The binder covers a largely helical surface of holo-[acyl-carrier-protein] synthase from Fibrobacterota, where stretches of helix and their adjoining loops present a mix of charged, polar and nonpolar side chains. The binder is a nanobody, numbered sequentially along its chain rather than by an antibody scheme. All structures and binding effects described here are computed, not measured.

Target sequence: MIKGIGTDVVEIQRIEKMISNYGDLFLKKVFTEQEMAFCNRMAFPAPHFAGRWAAKEAFYKALPVSCQQHSFWKSIEIIPGEDGRKPVVRIIDEKLKEVLKGESVSSVHVSISHERSICTAVVIIE

Starting nanobody: QVQLQESGGGLVEAGGSLRLSCLGSGLTSSIYRMGWFRQAPGKEREFVASILTKTGGTNYADSVKGRFTISRDNAKNTVYLQMSSLKPEDTAVYYCAGQKLGSSAVWGQGTQVTVSS

Computed backbone of the complex, before any changes:
Amino acid sequence: MIKGIGTDVVEIQRIEKMISNYGDLFLKKVFTEQEMAFCNRMAFPAPHFAGRWAAKEAFYKALPVSCQQHSFWKSIEIIPGEDGRKPVVRIIDEKLKEVLKGESVSSVHVSISHERSICTAVVIIE
Amino acid sequence: QVQLQESGGGLVEAGGSLRLSCLGSGLTSSIYRMGWFRQAPGKEREFVASILTKTGGTNYADSVKGRFTISRDNAKNTVYLQMSSLKPEDTAVYYCAGQKLGSSAVWGQGTQVTVSS
Repeated sequence: MIKGIGTDVVEIQRIEKMISNYGDLFLKKVFTEQEMAFCNRMAFPAPHFAGRWAAKEAFYKALPVSCQQHSFWKSIEIIPGEDGRKPVVRIIDEKLKEVLKGESVSSVHVSISHERSICTAVVIIE
Repeated sequence: QVQLQESGGGLVEAGGSLRLSCLGSGLTSSIYRMGWFRQAPGKEREFVASILTKTGGTNYADSVKGRFTISRDNAKNTVYLQMSSLKPEDTAVYYCAGQKLGSSAVWGQGTQVTVSS
């Protein structure tokens, strides 16, 4: 049973401007070290950061209301799956894990897409 | 327009050091991230190091951490890559890249680094 669906859309240039203006002050607030390492290896890191931003926003929107107060930017990380192509949500924060189990959440699905100047993400929580 | 020109490549023995330079000209204020990439024959271009032009934050590939240092001289519009403890597997063409807002980049023509044993 689907417990929630969330979506988010973000302009890639908004993320570029935040990186340009704030650098690691911005990046370290939002992204885990593993996410930063992955994105910074790309020729164009900003779309990859923007996709993860959108995914984190979509995840928050998909959460049961009771879980939302325990979810912060770095409570999850978006990593490549085993095939290296499909992203996967990994829950980092232990309190968030507890409340998700209390709501009988069994799985989290994420899809990220971008086109030229924008990124979109969809999260489904079951 | 932004133009990037690499220099400092050459032949060096394993364990040695080189310093690469990347001189920027034109509207370099539009560049928010500078970096080095490298490409060995028959391989894909790979990330080496980057530096954010405003805040100075740096990132390195795992294969070069502790051996390579990226830095920037704001007054000269120049980015450096100090390479130490060089290994034969560091042999590649090294490219400088600058990233502009709007997901666009400028690339240099590359400089050859060859590490012999």

At the start, the nanobody's CDR1 and CDR3 meet the target helix around Glu16. CDR3 also reaches the target loop around Phe44, while CDR2 and the framework cover target Asn40. Each trial makes substitutions in the reference, the best nanobody so far.

## Trial 1: position 103

Ser103→Gly is predicted to preserve binding. This CDR3 residue hydrogen-bonds to target Glu16 through its backbone, which glycine does equally well, so the serine side chain appears to add little. The reference keeps serine.

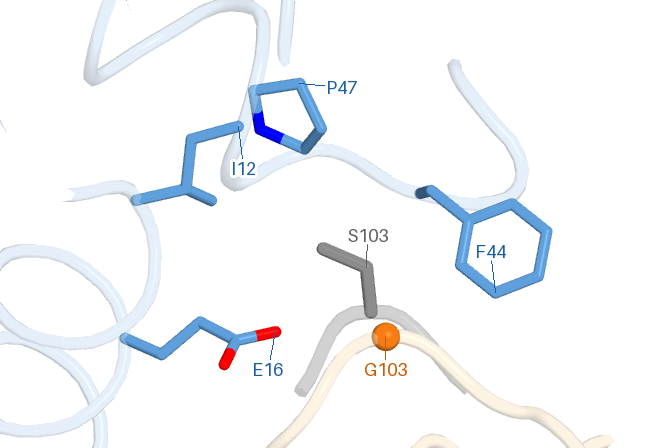
Ser103→Gly near target Glu16 and Phe44, with old side chains in gray, new ones in orange and target residues in blue. Only one of the repeated predictions is pictured each time, with dashes for its possible hydrogen bonds; the text follows the consensus of the predictions, so the two can differ.

## Trial 2: positions 32, 57 and 105

With Tyr32→Leu, Gly57→Asn and Ala105→Gly, predicted affinity sinks far below the reference. Tyr32 in CDR1 had rested against target Glu16, Ile19 and Ser20, Gly57 had grazed target Asp24, and Ala105 had touched target Phe44. The variant has no reliable pose, and no single substitution can be blamed.

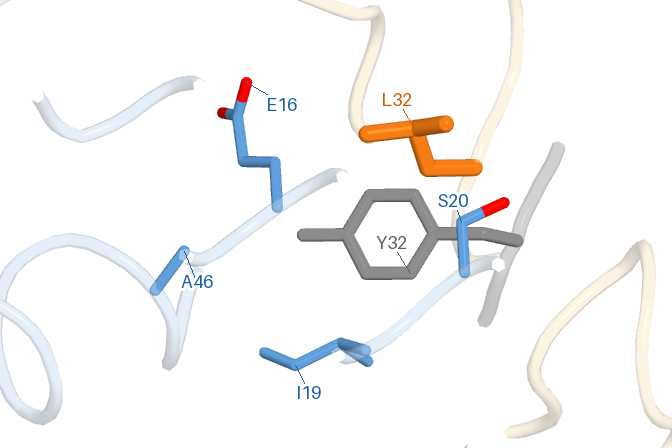
Tyr32→Leu beside target Glu16, Ile19 and Ser20.

## Trial 3: positions 33, 103 and 104

Arg33→Asn, Ser103→Ala and Ser104→Trp together are likely a major setback. The model cannot place this variant with confidence. Asparagine may be too short to copy Arg33, which bonds to the backbone of target Asn40 and lies against target Pro45, though the CDR3 changes could also be responsible.

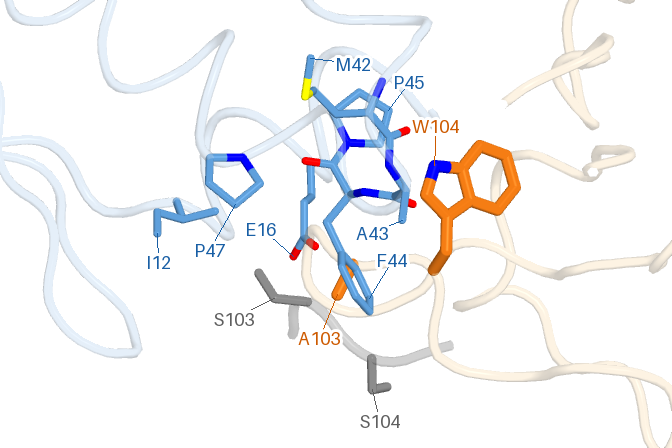
Ser103→Ala and Ser104→Trp laid onto the earlier pose, near target Glu16 and Phe44.

## Trial 4: positions 32, 104 and 105

The predicted consequence of Tyr32→Lys, Ser104→Ile and Ala105→Val is greatly weakened binding. A flexible, charged chain replaces the ring on the target's Glu16 helix, and two branched residues enter near target Phe44. With no dependable pose, their effects cannot be separated.

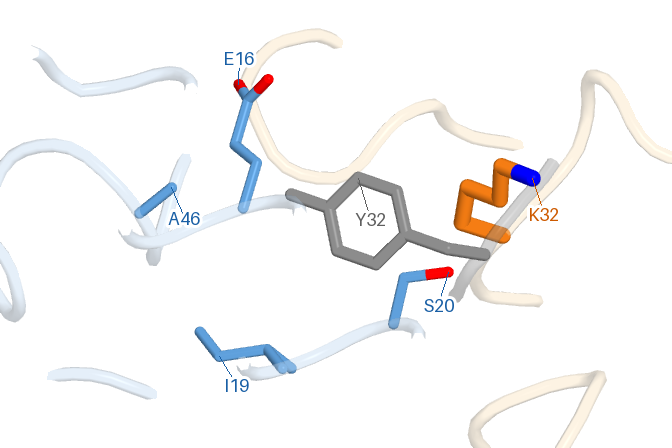
Tyr32→Lys beside target Glu16, Ile19 and Ser20.

## Trial 5: positions 32, 101 and 102

The affinity of the variant with Tyr32→Val, Leu101→Asp and Gly102→Arg probably falls far below the reference. Leu101 had covered target Gln13, Glu16 and Lys17, and Gly102 had bonded to that glutamate through its backbone. New charge and bulk may disrupt this close fit, as may losing the tyrosine, but the pose is too uncertain to tell.

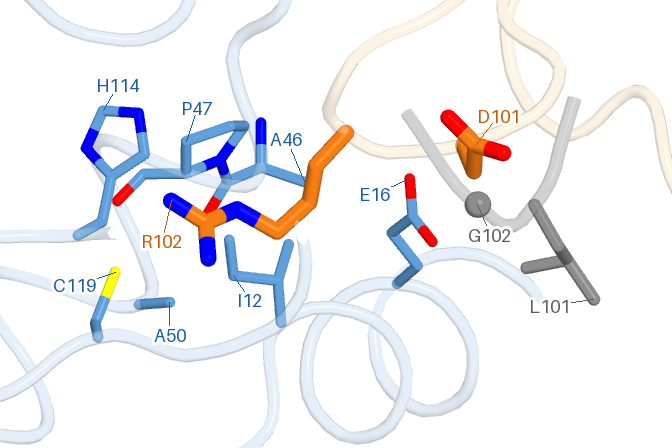
Gly102→Arg and Leu101→Asp laid onto the earlier pose, near target Ile12, Glu16 and Pro47.

## Trial 6: positions 99, 101 and 102

Combining Gln99→Met, Leu101→Arg and Gly102→Tyr is likely a severe setback. No trustworthy pose emerges. Methionine cannot reproduce the hydrogen bond from Gln99 to the backbone of target Ala43, and the other two add bulk beside target Glu16. Any of them could account for the result.

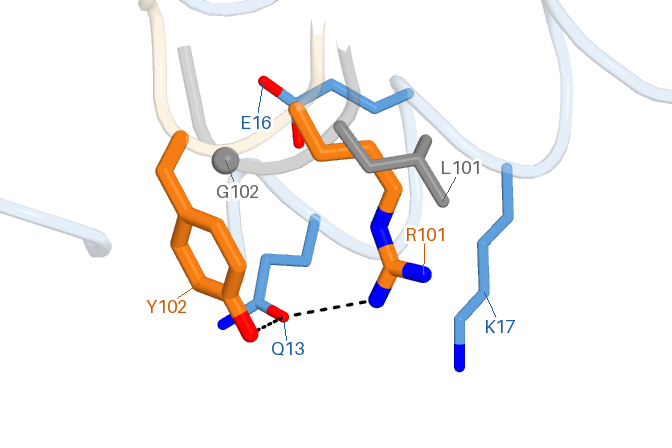
Leu101→Arg and Gly102→Tyr near target Gln13, Glu16 and Lys17.

## Trial 7: position 103

Ser103→Leu is predicted to strengthen binding. The backbone bond to target Glu16 survives, and the side chain now nestles against target Ile12, Glu16, Phe44 and Pro47. Leucine plausibly fills a mostly nonpolar patch that serine and glycine leave open. Binder Tyr32 also gains a hydrogen bond to target Glu16, while binder Leu52 leaves target Ile19. This variant becomes the reference.

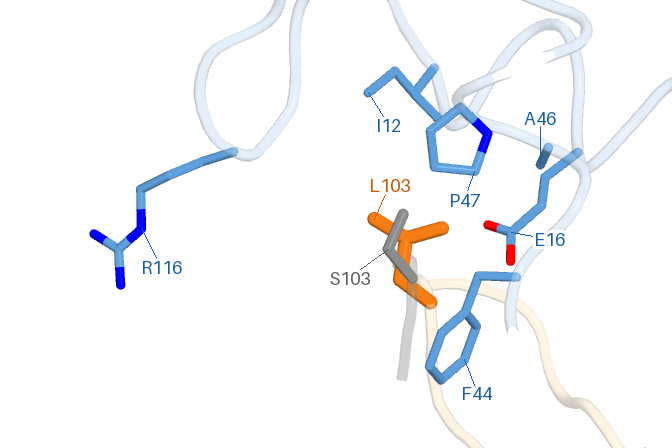
Ser103→Leu among target Ile12, Glu16, Phe44 and Pro47.

## Trial 8: positions 101, 103 and 104

With Leu101→Arg, Leu103→Tyr and Ser104→Arg, computed affinity drops far below the reference. Arg101 stays against target Glu16 but loses target Lys17, and Arg104 only brushes target Phe44. Tyr103 gains a hydrogen bond to the backbone of target Arg116, while binder Tyr32 loses its bond to target Glu16. Neither arginine finds a salt bridge to offset its charge.

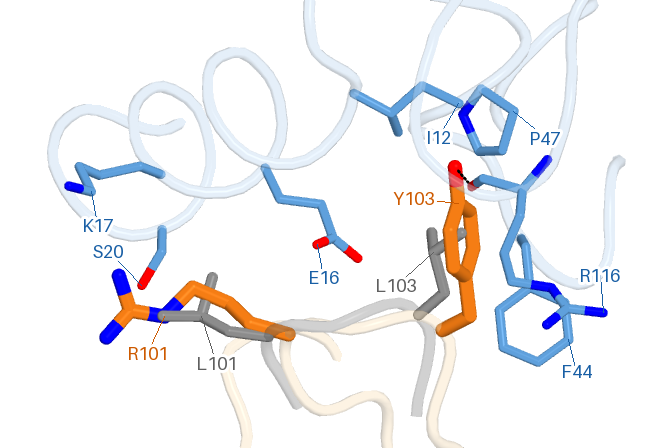
Leu103→Tyr and Leu101→Arg near target Glu16, Lys17, Phe44 and Arg116.

## Trial 9: position 103

Leu103→Tyr alone is likely a setback. Tyrosine keeps the backbone bond to target Glu16 and touches target Phe44, Pro47 and Arg116, but no longer lies against target Ile12 or Glu16. The flat ring seems to fit less well than leucine. The steeper predicted loss in trial 8 suggests that one or both arginines did further harm.

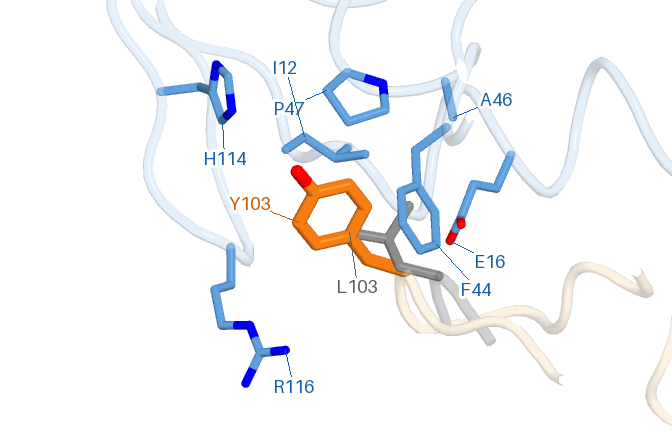
Leu103→Tyr near target Ile12, Phe44, Pro47 and Arg116.

## Trial 10: positions 50, 59 and 105

The predicted consequence of Ser50→Thr, Asn59→Asp and Ala105→Val is stronger binding. In CDR2, Thr50 makes a new contact with target Asn40. Asp59 retains the hydrogen bond to that asparagine and adds a salt bridge to target Arg41. Val105 touches target Phe44 as alanine did.

Binder Arg33 shifts its bond from the backbone to the side chain of target Asn40, binder Lys54 reaches target Asn21, and binder Leu103 leaves target Pro47. Charge pairing is a plausible contributor, but no substitution is isolated. All three enter the reference.

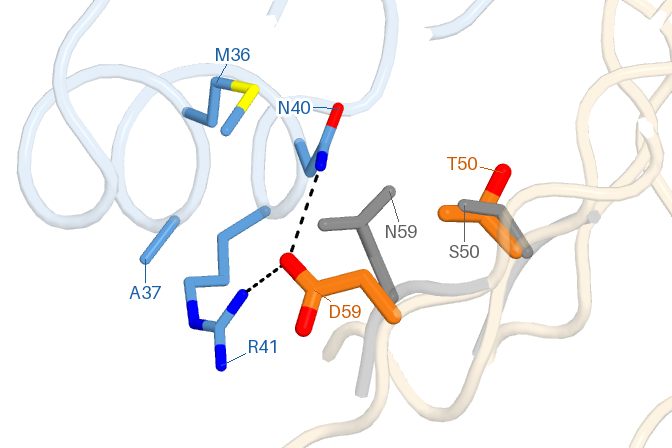
Asn59→Asp and Ser50→Thr beside target Asn40 and Arg41.

## Trial 11: position 103

The Leu103→Gly variant's affinity probably sinks far below the reference. The backbone bond to target Glu16 persists, but the side-chain contacts with target Ile12, Gln13, Glu16, Phe44 and Ser117 vanish, along with the bond from binder Tyr32 to target Glu16. Glycine matched serine in trial 1, presumably because serine had no such packing to lose.

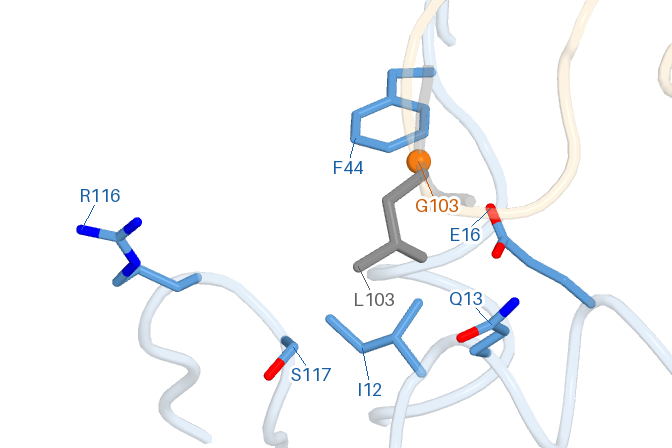
Leu103→Gly near target Ile12, Glu16, Phe44 and Ser117.

## Trial 12: position 100

Lys100→Arg is likely a major setback. Both CDR3 side chains are positive and only skim target Glu16. Farther off, binder Thr50 loses target Asn40, and binder Thr55 loses target Gly23 and its bond to the backbone of target Asp24. The local contacts do not explain so large an effect.

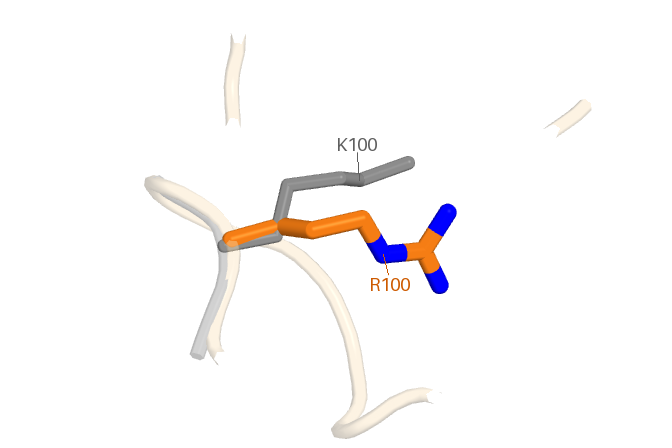
Lys100→Arg, with no target residue close enough to be drawn.

## Trial 13: position 99

Gln99→Tyr is predicted to strengthen binding. In the reference, glutamine only rests against target Pro45. Tyrosine lies against both target Ala43 and Pro45 and hydrogen-bonds to the Ala43 backbone, so a rigid ring with a polar tip seems to suit this loop. Binder Arg33 regains its bond to the backbone of target Asn40, while binder Trp107 leaves target Ala43. Tyr99 is carried forward.

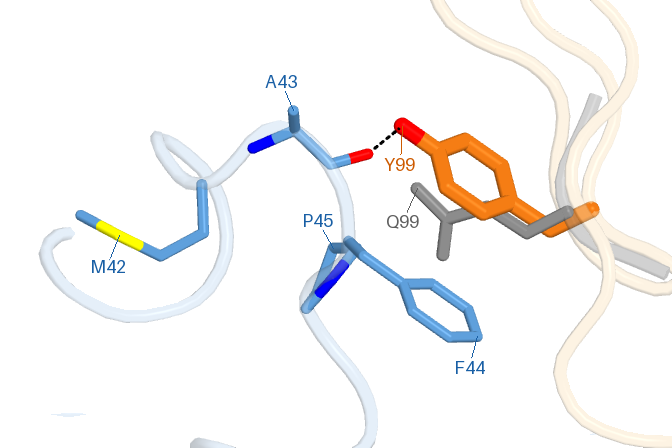
Gln99→Tyr beside target Ala43 and Pro45.

## Trial 14: position 32

With Tyr32→Trp, expected affinity falls far below the reference. Tyrosine had hydrogen-bonded to target Glu16 while lying across target Ile19 and Ser20, and the variant has no reliable pose. Tryptophan is larger and lacks the hydroxyl, which suggests that an aromatic ring alone is not enough here.

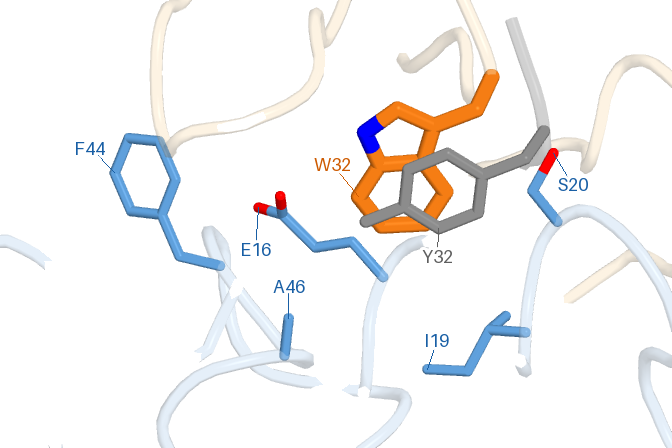
Tyr32→Trp beside target Glu16, Ile19 and Ser20.

## Trial 15: position 99

Tyr99→Phe is likely a severe setback. Removing just the hydroxyl, the group able to bond to the backbone of target Ala43, leaves the pose uncertain. Glutamine held a pose even without that bond, so a wholly nonpolar ring facing the polar backbone may be part of the problem.

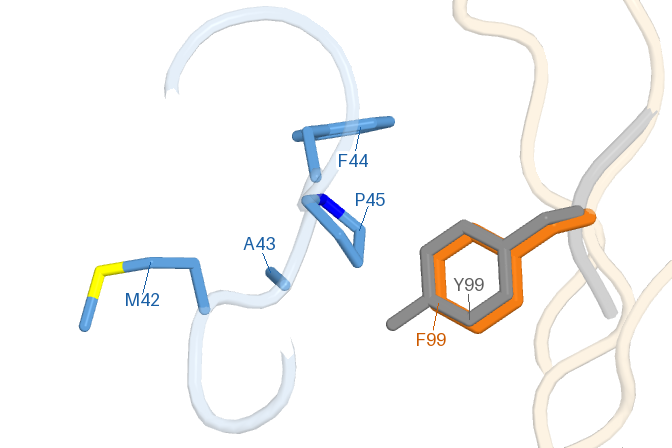
Tyr99→Phe beside target Ala43 and Pro45.

## Trial 16: positions 33, 50 and 103

The predicted consequence of Arg33→His, Thr50→Leu and Leu103→Phe is much weaker binding. Histidine lacks the reach with which arginine bonds to target Asn40, leucine adds bulk near that same residue, and a ring replaces the leucine against target Ile12. No convincing pose is found, so the cause stays unresolved.

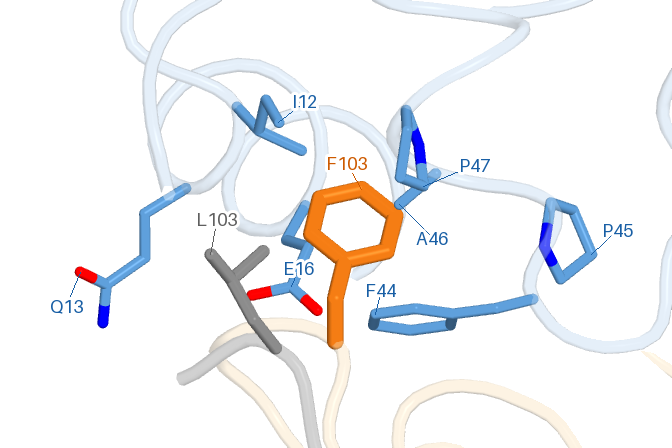
Leu103→Phe laid onto the earlier pose, near target Ile12, Glu16 and Phe44.

## Trial 17: positions 32, 101 and 104

The affinity of the variant with Tyr32→Gly, Leu101→Pro and Ser104→Thr probably sinks far below the reference. Gly32 and Thr104 make no lasting contact, and Pro101 only grazes target Ser20. The nanobody shifts, bringing its Leu103 against target Ile19, Pro45 and Phe49 and pulling its Arg33 off target Pro45. Losing the tyrosine and leucine from the target's Glu16 helix plausibly lets it slide.

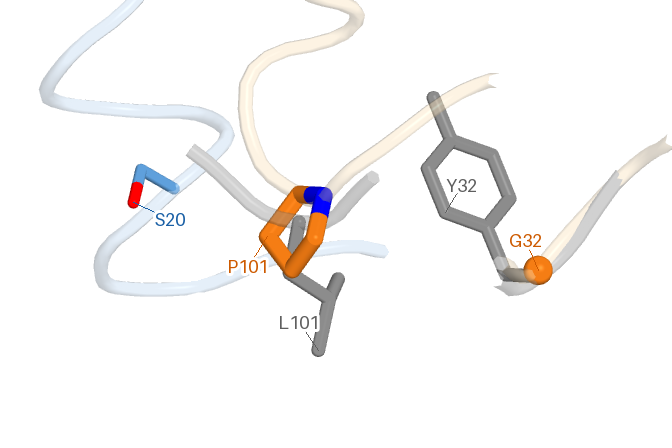
Tyr32→Gly and Leu101→Pro near target Ser20, with the old binder laid onto the new pose.

## The resulting design

The best design comes from trial 13 and carries Ser50→Thr, Asn59→Asp, Gln99→Tyr, Ser103→Leu and Ala105→Val. Its interface is modelled with confidence, and it is predicted to bind far better than the starting nanobody.

Final nanobody: QVQLQESGGGLVEAGGSLRLSCLGSGLTSSIYRMGWFRQAPGKEREFVATILTKTGGTDYADSVKGRFTISRDNAKNTVYLQMSSLKPEDTAVYYCAGYKLGLSVVWGQGTQVTVSS

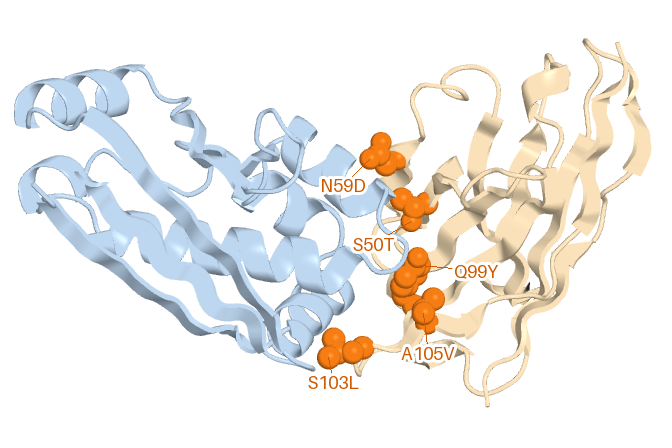
The final complex, with the target in pale blue, the binder in pale orange and side chains that differ from the start as orange spheres.

## What this target wants

Around target Glu16, the predictions favor hydrogen bonds from binder Tyr32 and the backbone of Gly102 and Leu103, with Leu101 covering the helix alongside. Binder position 103 does best with leucine, whose branched, nonpolar side chain meets target Ile12. At target Ala43 and Pro45, they favor a ring with a hydrogen-bonding tip, supplied by binder Tyr99.

Around target Asn40 and Arg41, the favored design uses the long, polar Arg33 and acidic partners. Binder Asp59 bonds to the asparagine, while in the final model the salt bridge to the arginine comes from framework Asp62. Binder Phe37 and Phe47 add aromatic packing on this side, and CDR2 covers target Asn21, Gly23 and Asp24. The individual value of binder Thr50, Asp59 and Val105 remains untested.

The predictions argue against tryptophan at binder position 32, phenylalanine at 99, arginine at 100, and glycine or tyrosine in place of Leu103. Every variant replacing binder Arg33, Leu101 or Gly102 also fares poorly, though always alongside other substitutions, so the case for keeping them is less direct.